# Side-chain changes in an antibody Fv designed against Arabidopsis membrane steroid-binding protein 2

Target sequence: EITEEELKLYDGSDSKKPLLMAIKGQIYDVSQSRMFYGPGGPYALFAGKDASRALAKMSFEDQDLTGDISGLGAFELEALQDWEYKFMSKYVKVGTIQ

Starting Fv: VH: QVQLVQSGAEVKKPGASVKVSCKASGYNFDFFNIHWVRQAPGQGLEWVGWIIVIFDMEFYAQKFRGRVTMTRDTSISTAYMELSRLRSDDTAVYYCARGDPLKSPTALDYWGRGTLVTVSS VL: QAVLTQPPSVSGAPGQRVTISCTGSSSNTGAGNSVHWYQQLPGTAPKLLIYGNNKRPSGVPDRFSGSKSGTSASLAITGLQAEDEADYYCQSRDSKSYDGVFGGGTQLTVL

In silico complex, binder last:
């Protein structure tokens, strides 16, 4: 378990740390996809963050870079489940957010 | 120079299926998404669905769920859309278009020239 | 099914300013979902003019601009030129259905 503040340290800015991101409070090691989530990658904004709302809405606006899934519609929650399933099948879960 | 080159026109009978291809060049295919949009003759644009290339994840418009399949082959930078159980009102130009996650995942910054699919008895 | 409403046609003289409206609902434009705009010249594929409500991709002249307020968005074209005669579409995403949605299109005539 780590805090959201601690998770931010794993955003790829320190090359000696793994690259982490969270979905629904579950923390995944995405280091194998550093070209994708690391600095300059197409999804770098999610590194070191809970990306639940952003993935559900497919929105990269700052207000959506949060784990808050309140107010999401049924199909947005369904999409988030698809993302969660994809992450569980591809990446190792390494913790949870407090 | 970004290009999306689509397969040629198709003529189909009702009940058949069609598979349209979209070959990308001039960019890293894995980093972007592909949307499919159709336009019936004299009509407006209609979103069919999209595929998130790197994850092989697809989202289809509710109207097409159960009849459409979107796939890709990253080794040849090509996306595909297959529409089954065709009806005459599926006659349209089918476009593939690129979504750039860095701009907006839903903004379509480059488009193919379209593939005319004609469904007639 | 979700719909974005555009006027069917607008017109203007060369050099004038025209605007094209795009009105959605609480489940799309009113749900905080961005609006994008496309120009379609006759016989061609659409071209992105504006994304993220008000951002202009490289190569699009600054006489094209976009804005969004509440459930409505607007495309403004200043210094109207004959080459601007085309169909214009707005696009957003509907949060209820999860679908991408386009407006019905607006035919711009340059008089």

The target was the cytochrome b5 heme-binding domain of membrane steroid-binding protein 2 from Arabidopsis thaliana. All structures and effects on binding were computed, not measured. Binder residues are marked HC (heavy chain) or LC (light chain), and unmarked residues belong to the target. Numbering is sequential along each chain and follows no antibody scheme.

The site spanned several helices and loops. In the starting model, CDR-H1 lay against Met35, Phe36 and Pro42, and CDR-H3 covered the loop residues Pro42, Tyr43, Met58 and Phe60. CDR-H2 met Phe36, Met58 and the helical surface from Ala79 to Phe87, while CDR-L3 engaged Ala56, Lys57, Phe75, Glu76 and Ala79. Each trial made one change to the best design so far and was judged against it.

## Trial 1. HC Pro105Ile

HC Pro105Ile gave a much lower predicted affinity than the starting design and was not kept. The CDR-H3 proline had rested on Met58 and Phe60, and isoleucine did the same. Elsewhere contacts shifted, with HC Phe59 moving from Ala79 to Met58 and LC Ser95 losing its hydrogen bond to Glu76. The proline ring may have held a loop shape that isoleucine could not.

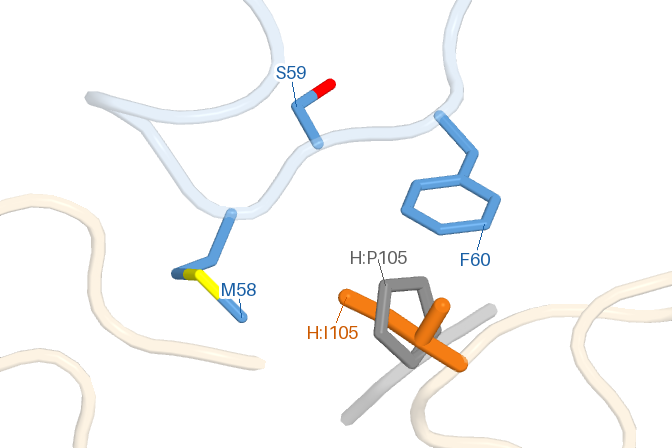
HC Pro105Ile beside Met58, Ser59 and Phe60, with the old side chain in gray, the new one in orange and target residues in blue. These views use one predicted model apiece and draw its polar contacts as dashes; the discussion ignores those that don't recur across predictions.

## Trial 2. LC Tyr98His

LC Tyr98His was predicted to be strongly deleterious. The CDR-L3 tyrosine had lain against Phe75, Glu76 and Ala79 while hydrogen-bonding to the backbone of Ala56. With histidine, the complex could not be modelled reliably. The shorter, more polar side chain probably could not both cover the helix and reach that backbone.

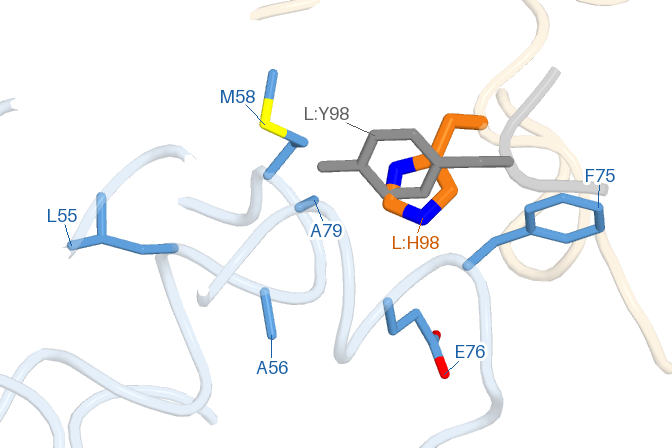
LC Tyr98His with Ala56, Phe75, Glu76 and Ala79 of the target.

## Trial 3. HC Ile54Arg

The HC Ile54Arg variant was a far poorer predicted binder. Isoleucine in CDR-H2 had made a nonpolar contact with Phe36, whereas the arginine variant had no dependable placement on the target. A positive charge may have been ill suited to an aromatic patch near Lys86 and Lys90.

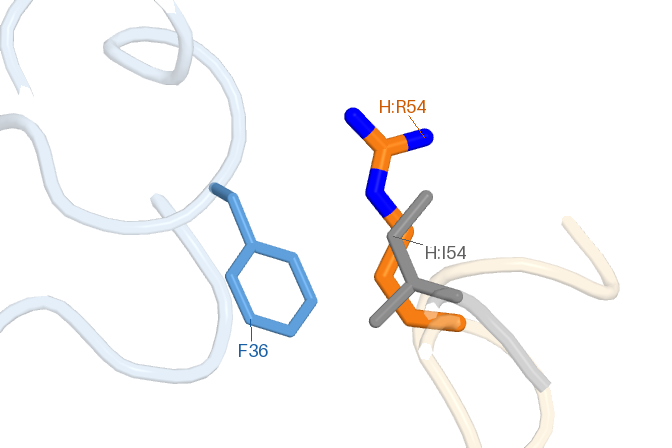
HC Ile54Arg and target Phe36.

## Trial 4. LC Arg93Lys

LC Arg93Lys raised the predicted affinity and was carried forward. The CDR-L3 arginine had formed a salt bridge with Glu76 and a hydrogen bond to the backbone of Lys57, but its charge sat close to that of Lys57. The new lysine kept only the packing against Lys57. In addition, LC Ser95 gained a hydrogen bond to Lys57 and HC Pro101 reached Pro42. Since both side chains are positive, the benefit may have come from repositioning the charge, easing repulsion enough to outweigh the lost bonds.

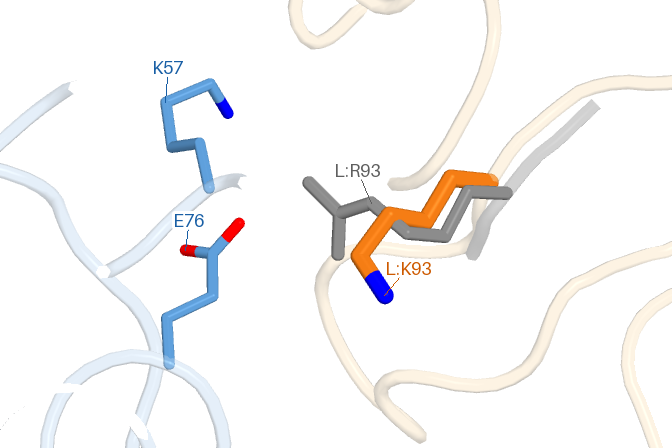
LC Arg93Lys near target Lys57 and Glu76.

## Trial 5. HC Pro105Ile

Repeated in the design carrying LC Lys93, HC Pro105Ile was again expected to give a much weaker binder. Contact with Met58 and Phe60 persisted, and HC Phe59 once more left Ala79 for Met58. HC Asn33 gained a hydrogen bond to Tyr43, but LC Asn33 and LC Ser95 lost theirs to Lys57. The recurrence supported a role for the proline in shaping the wider interface.

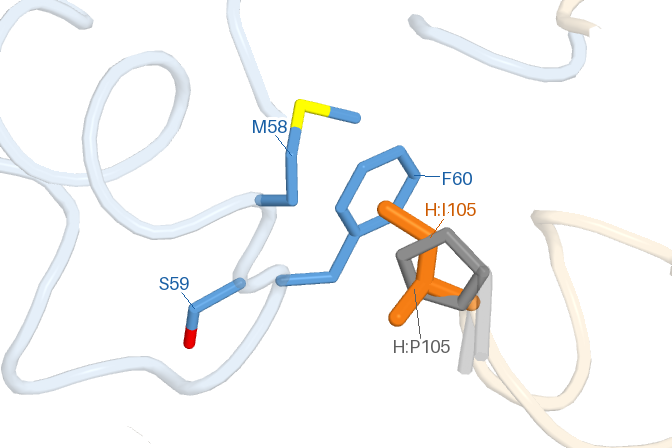
HC Pro105Ile with the target loop residues Met58, Ser59 and Phe60.

## Trial 6. HC Phe31Leu

Predicted affinity was lower with HC Phe31Leu, and the phenylalanine was retained. Leucine in CDR-H1 touched the same partners, Met35, Phe36 and Pro42. Among other shifts, HC Arg65 gained a salt bridge with Glu78, while HC Pro101 left Phe60 and light-chain hydrogen bonds to Lys57 disappeared. A broad aromatic face probably fitted this patch more closely than a smaller, branched side chain.

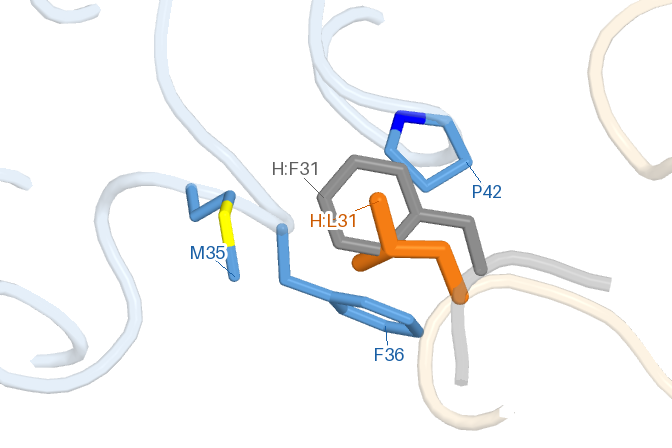
HC Phe31Leu against target Met35, Phe36 and Pro42.

## Trial 7. LC Ser95Tyr

LC Ser95Tyr produced a much poorer predicted binder. The CDR-L3 serine had hydrogen-bonded to Lys57 and Glu76, whereas tyrosine merely leaned on Lys57. Despite new contacts elsewhere, HC Phe31 lost Pro42, HC Pro105 lost Met58, and LC Asn33 no longer bonded to Lys57. The large ring appeared to disturb a polar junction without replacing its bonds.

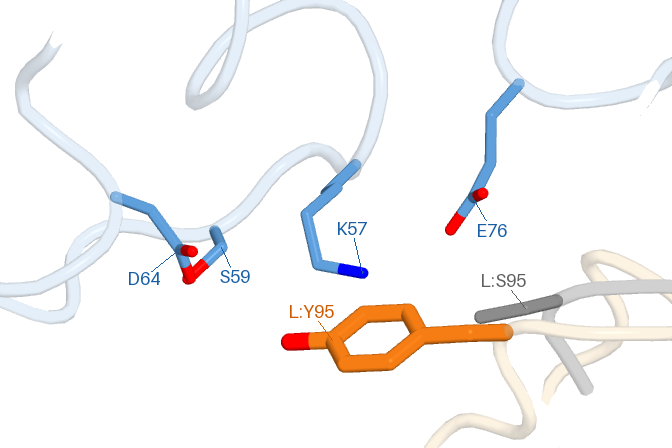
LC Ser95Tyr among target Lys57, Ser59, Asp64 and Glu76.

## Trial 8. HC Met57Ile

With HC Met57Ile, predicted affinity fell sharply. The CDR-H2 methionine had extended along Asp82, Trp83 and Lys86, and isoleucine no longer reached Asp82. Nearby, HC Phe55 lost its backbone hydrogen bond to Lys86 and HC Phe59 parted from Ala79. A shorter side chain that branches near the backbone may have altered how the loop sat on the helix.

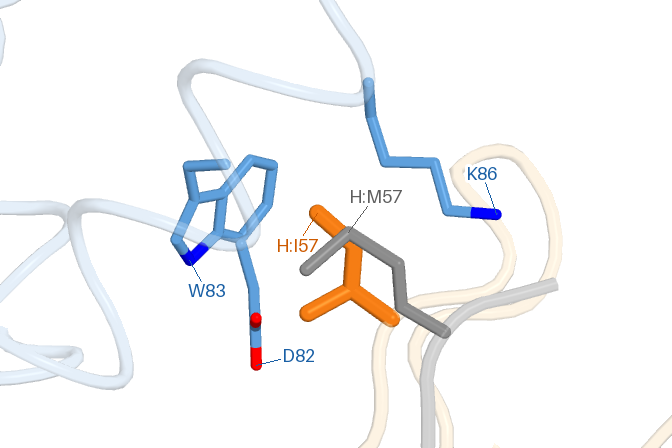
HC Met57Ile beside target Asp82, Trp83 and Lys86.

## Trial 9. LC Gly100Leu

LC Gly100Leu was predicted to be deleterious. The CDR-L3 glycine had made no persistent contact with the target, and leucine only grazed Met58. HC Thr106 and LC Lys93 also came against Met58, while LC Ser95 lost its hydrogen bond to Lys57. These contacts did not clearly explain the result, although the loop may have needed the small size or backbone freedom of glycine.

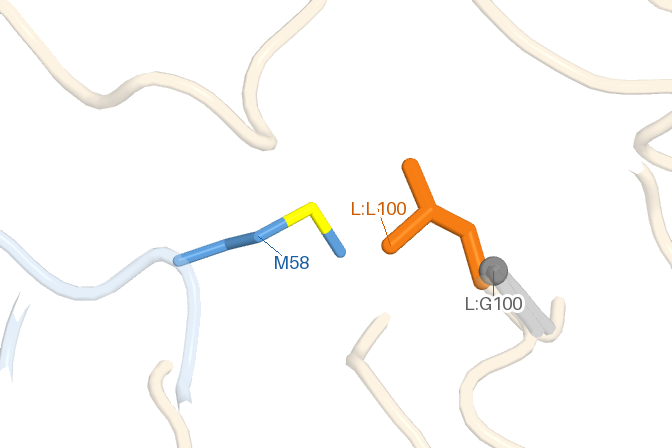
LC Gly100Leu and target Met58.

## Trial 10. HC Phe55Glu

HC Phe55Glu was predicted to be roughly neutral and was not adopted. The CDR-H2 phenylalanine had packed against Trp83 and Phe87. Glutamate gave up Phe87 but kept Trp83 and the backbone hydrogen bond to Lys86. It also hydrogen-bonded to Tyr37 and Tyr91 and formed a salt bridge with Lys90. These polar gains seemed to offset the loss of aromatic packing and of light-chain hydrogen bonds to Lys57.

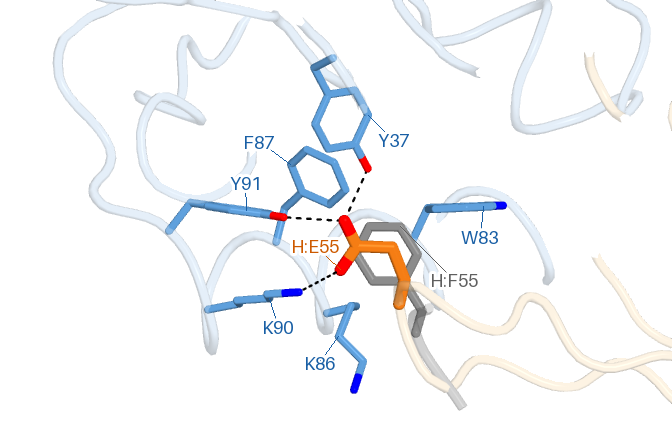
HC Phe55Glu among target Tyr37, Trp83, Lys86, Phe87, Lys90 and Tyr91.

## Trial 11. HC Asp30Tyr

The HC Asp30Tyr variant was expected to be a far weaker binder. Both residues at this CDR-H1 position made only glancing contact with Phe36. HC Ile52 gained contact with Met58 and HC Arg65 paired with Glu78, while LC Asn33 lost its hydrogen bond to Lys57. The size of the predicted loss was not explained by these differences.

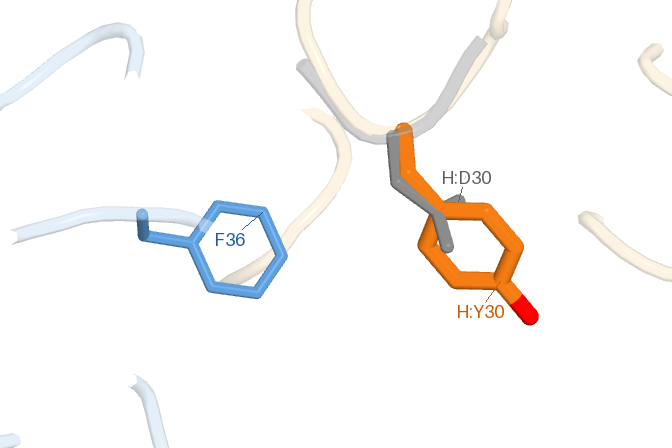
HC Asp30Tyr near target Phe36.

## Trial 12. HC Phe55Lys

HC Phe55Lys greatly lowered the predicted affinity. Phenylalanine had lain against Trp83 and Phe87, but no trustworthy arrangement of the complex emerged with lysine. Because glutamate had been tolerated, losing the ring was unlikely to be the whole cause. The sign of the charge probably mattered, with Lys86 and Lys90 close by.

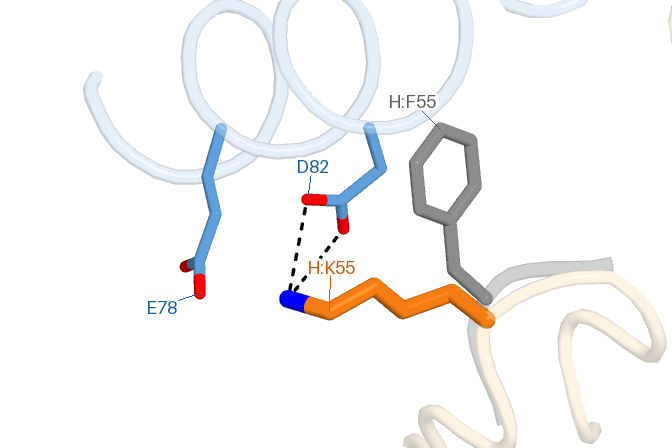
HC Phe55Lys with target Glu78 and Asp82, the previous binder superimposed on the new pose.

## Trial 13. HC Met57Glu

HC Met57Glu was predicted to be highly deleterious. Methionine had covered Asp82, Trp83 and Lys86, while the glutamate model was too uncertain for contacts to be assigned. Glutamate could in principle pair with Lys86, but repulsion from Asp82 and the cost of burying a charge against Trp83 may have dominated.

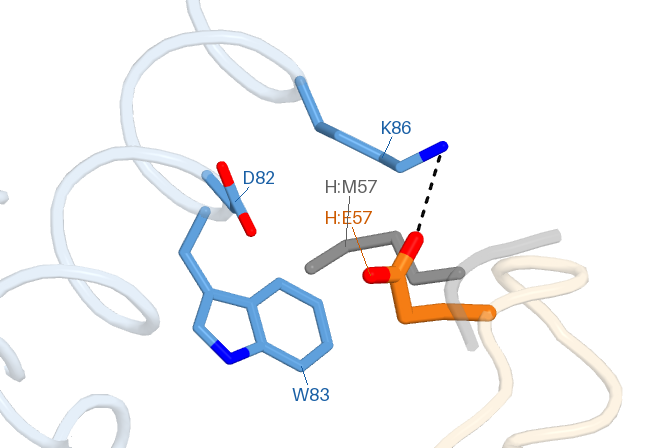
HC Met57Glu with target Asp82, Trp83 and Lys86.

## Trial 14. LC Asn33Tyr

LC Asn33Tyr gave a better predicted binder, which became the best design so far. The CDR-L1 asparagine had hydrogen-bonded to Lys57. Tyrosine instead lay against Lys57 and Ser59 and hydrogen-bonded to Glu76. LC Ser95 lost its bonds to Lys57 and Glu76, and HC Ile52 gained contact with Met58. The tyrosine plausibly took over the link to Glu76 while adding packing, which tyrosine at LC position 95 had not managed.

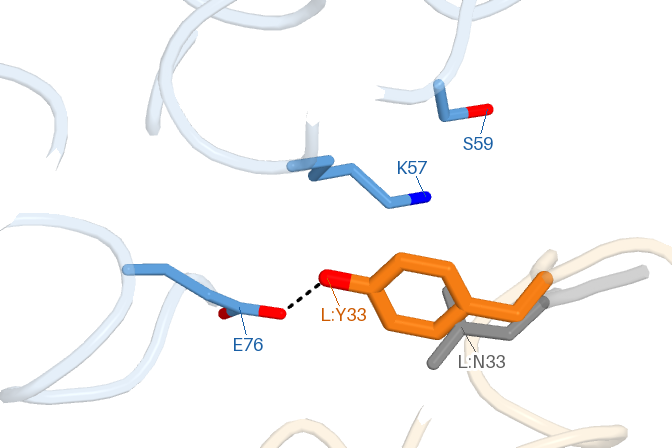
LC Asn33Tyr beside target Lys57, Ser59 and Glu76.

## Trial 15. HC Met57Phe

HC Met57Phe, made in the design carrying LC Tyr33 and LC Lys93, had a lower predicted affinity and was not kept. Like methionine, phenylalanine touched Asp82, Trp83 and Lys86. HC Phe55 gained Tyr43, but HC Phe31 lost Met35, HC Phe59 lost Ala79 and HC Pro101 lost Pro42. Together with the isoleucine and glutamate results, this suggested a preference for a long, flexible, nonpolar side chain.

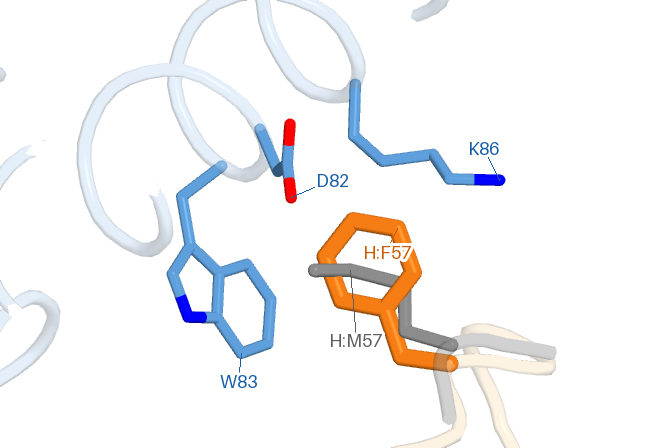
HC Met57Phe against target Asp82, Trp83 and Lys86.

## Trial 16. HC Pro101Ile

A weaker binder was expected from HC Pro101Ile. The CDR-H3 proline had contacted Pro42, Tyr43 and Phe60, and isoleucine retained only Tyr43 and Phe60. HC Ile54 and HC Phe55 gained packing against Tyr43, but HC Ile52 left Met58. As at HC position 105, the compact, constrained proline may have matched the target loops better.

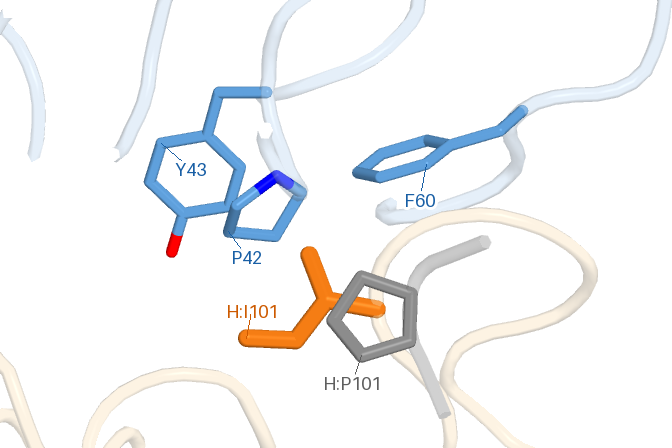
HC Pro101Ile among target Pro42, Tyr43 and Phe60.

## Trial 17. HC Ile54Phe

HC Ile54Phe was predicted to be beneficial and was kept. Isoleucine had touched Phe36 alone, whereas phenylalanine reached Lys90 as well. The adjacent HC Phe55 also gained packing against Phe36, Tyr43 and Phe87. A larger uncharged ring probably helped CDR-H2 fill this aromatic region, without the repulsion from Lys90 that arginine may have met.

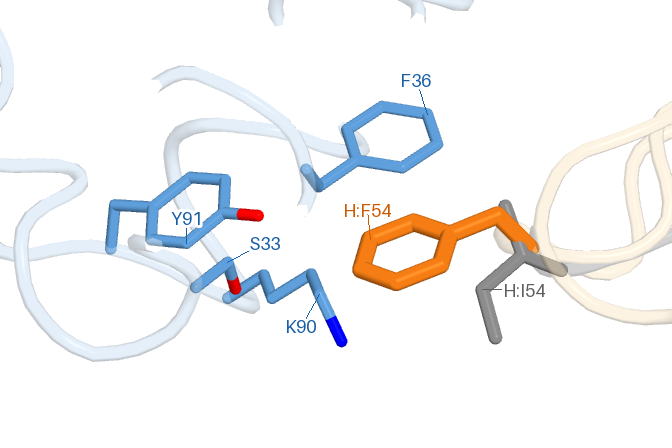
HC Ile54Phe with target Ser33, Phe36, Lys90 and Tyr91.

## Final design

The best design overall combined LC Arg93Lys, LC Asn33Tyr and HC Ile54Phe. It was a far better predicted binder than the starting Fv, and its interface was modelled with confidence.

Final Fv: VH: QVQLVQSGAEVKKPGASVKVSCKASGYNFDFFNIHWVRQAPGQGLEWVGWIIVFFDMEFYAQKFRGRVTMTRDTSISTAYMELSRLRSDDTAVYYCARGDPLKSPTALDYWGRGTLVTVSS VL: QAVLTQPPSVSGAPGQRVTISCTGSSSNTGAGYSVHWYQQLPGTAPKLLIYGNNKRPSGVPDRFSGSKSGTSASLAITGLQAEDEADYYCQSKDSKSYDGVFGGGTQLTVL

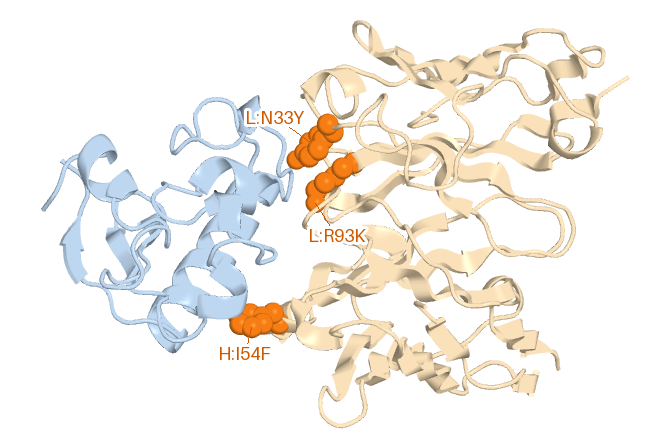
The final complex, with the target in pale blue, the binder in pale orange and side chains that differ from the start as orange spheres.

## What the predictions favored for this target

The predictions favored a largely nonpolar heavy-chain surface. Aromatic rings suited HC position 31, against Met35, Phe36 and Pro42, and HC position 54, against Phe36 and Lys90. HC Phe55 sat among the target's aromatic residues, although glutamate did about as well there in an earlier design. Methionine was preferred at HC position 57, along Asp82, Trp83 and Lys86, as were prolines at HC positions 101 and 105, over Pro42, Met58 and Phe60. HC Trp50, HC Ile52, HC Phe59 and HC Leu102 completed this surface but were never varied.

On the light chain, the models favored tyrosines that combined packing with hydrogen bonding, from LC Tyr33 to Glu76 and from LC Tyr98 to the Ala56 backbone. Lysine was preferred to arginine at LC position 93, near Lys57, even at the cost of a salt bridge.

The predictions argued against positive charge at HC positions 54 and 55, against an acidic, branched or aromatic residue at HC position 57, and against isoleucine in place of either CDR-H3 proline. Added bulk was also disfavored at LC positions 95 and 100 and at the peripheral HC position 30.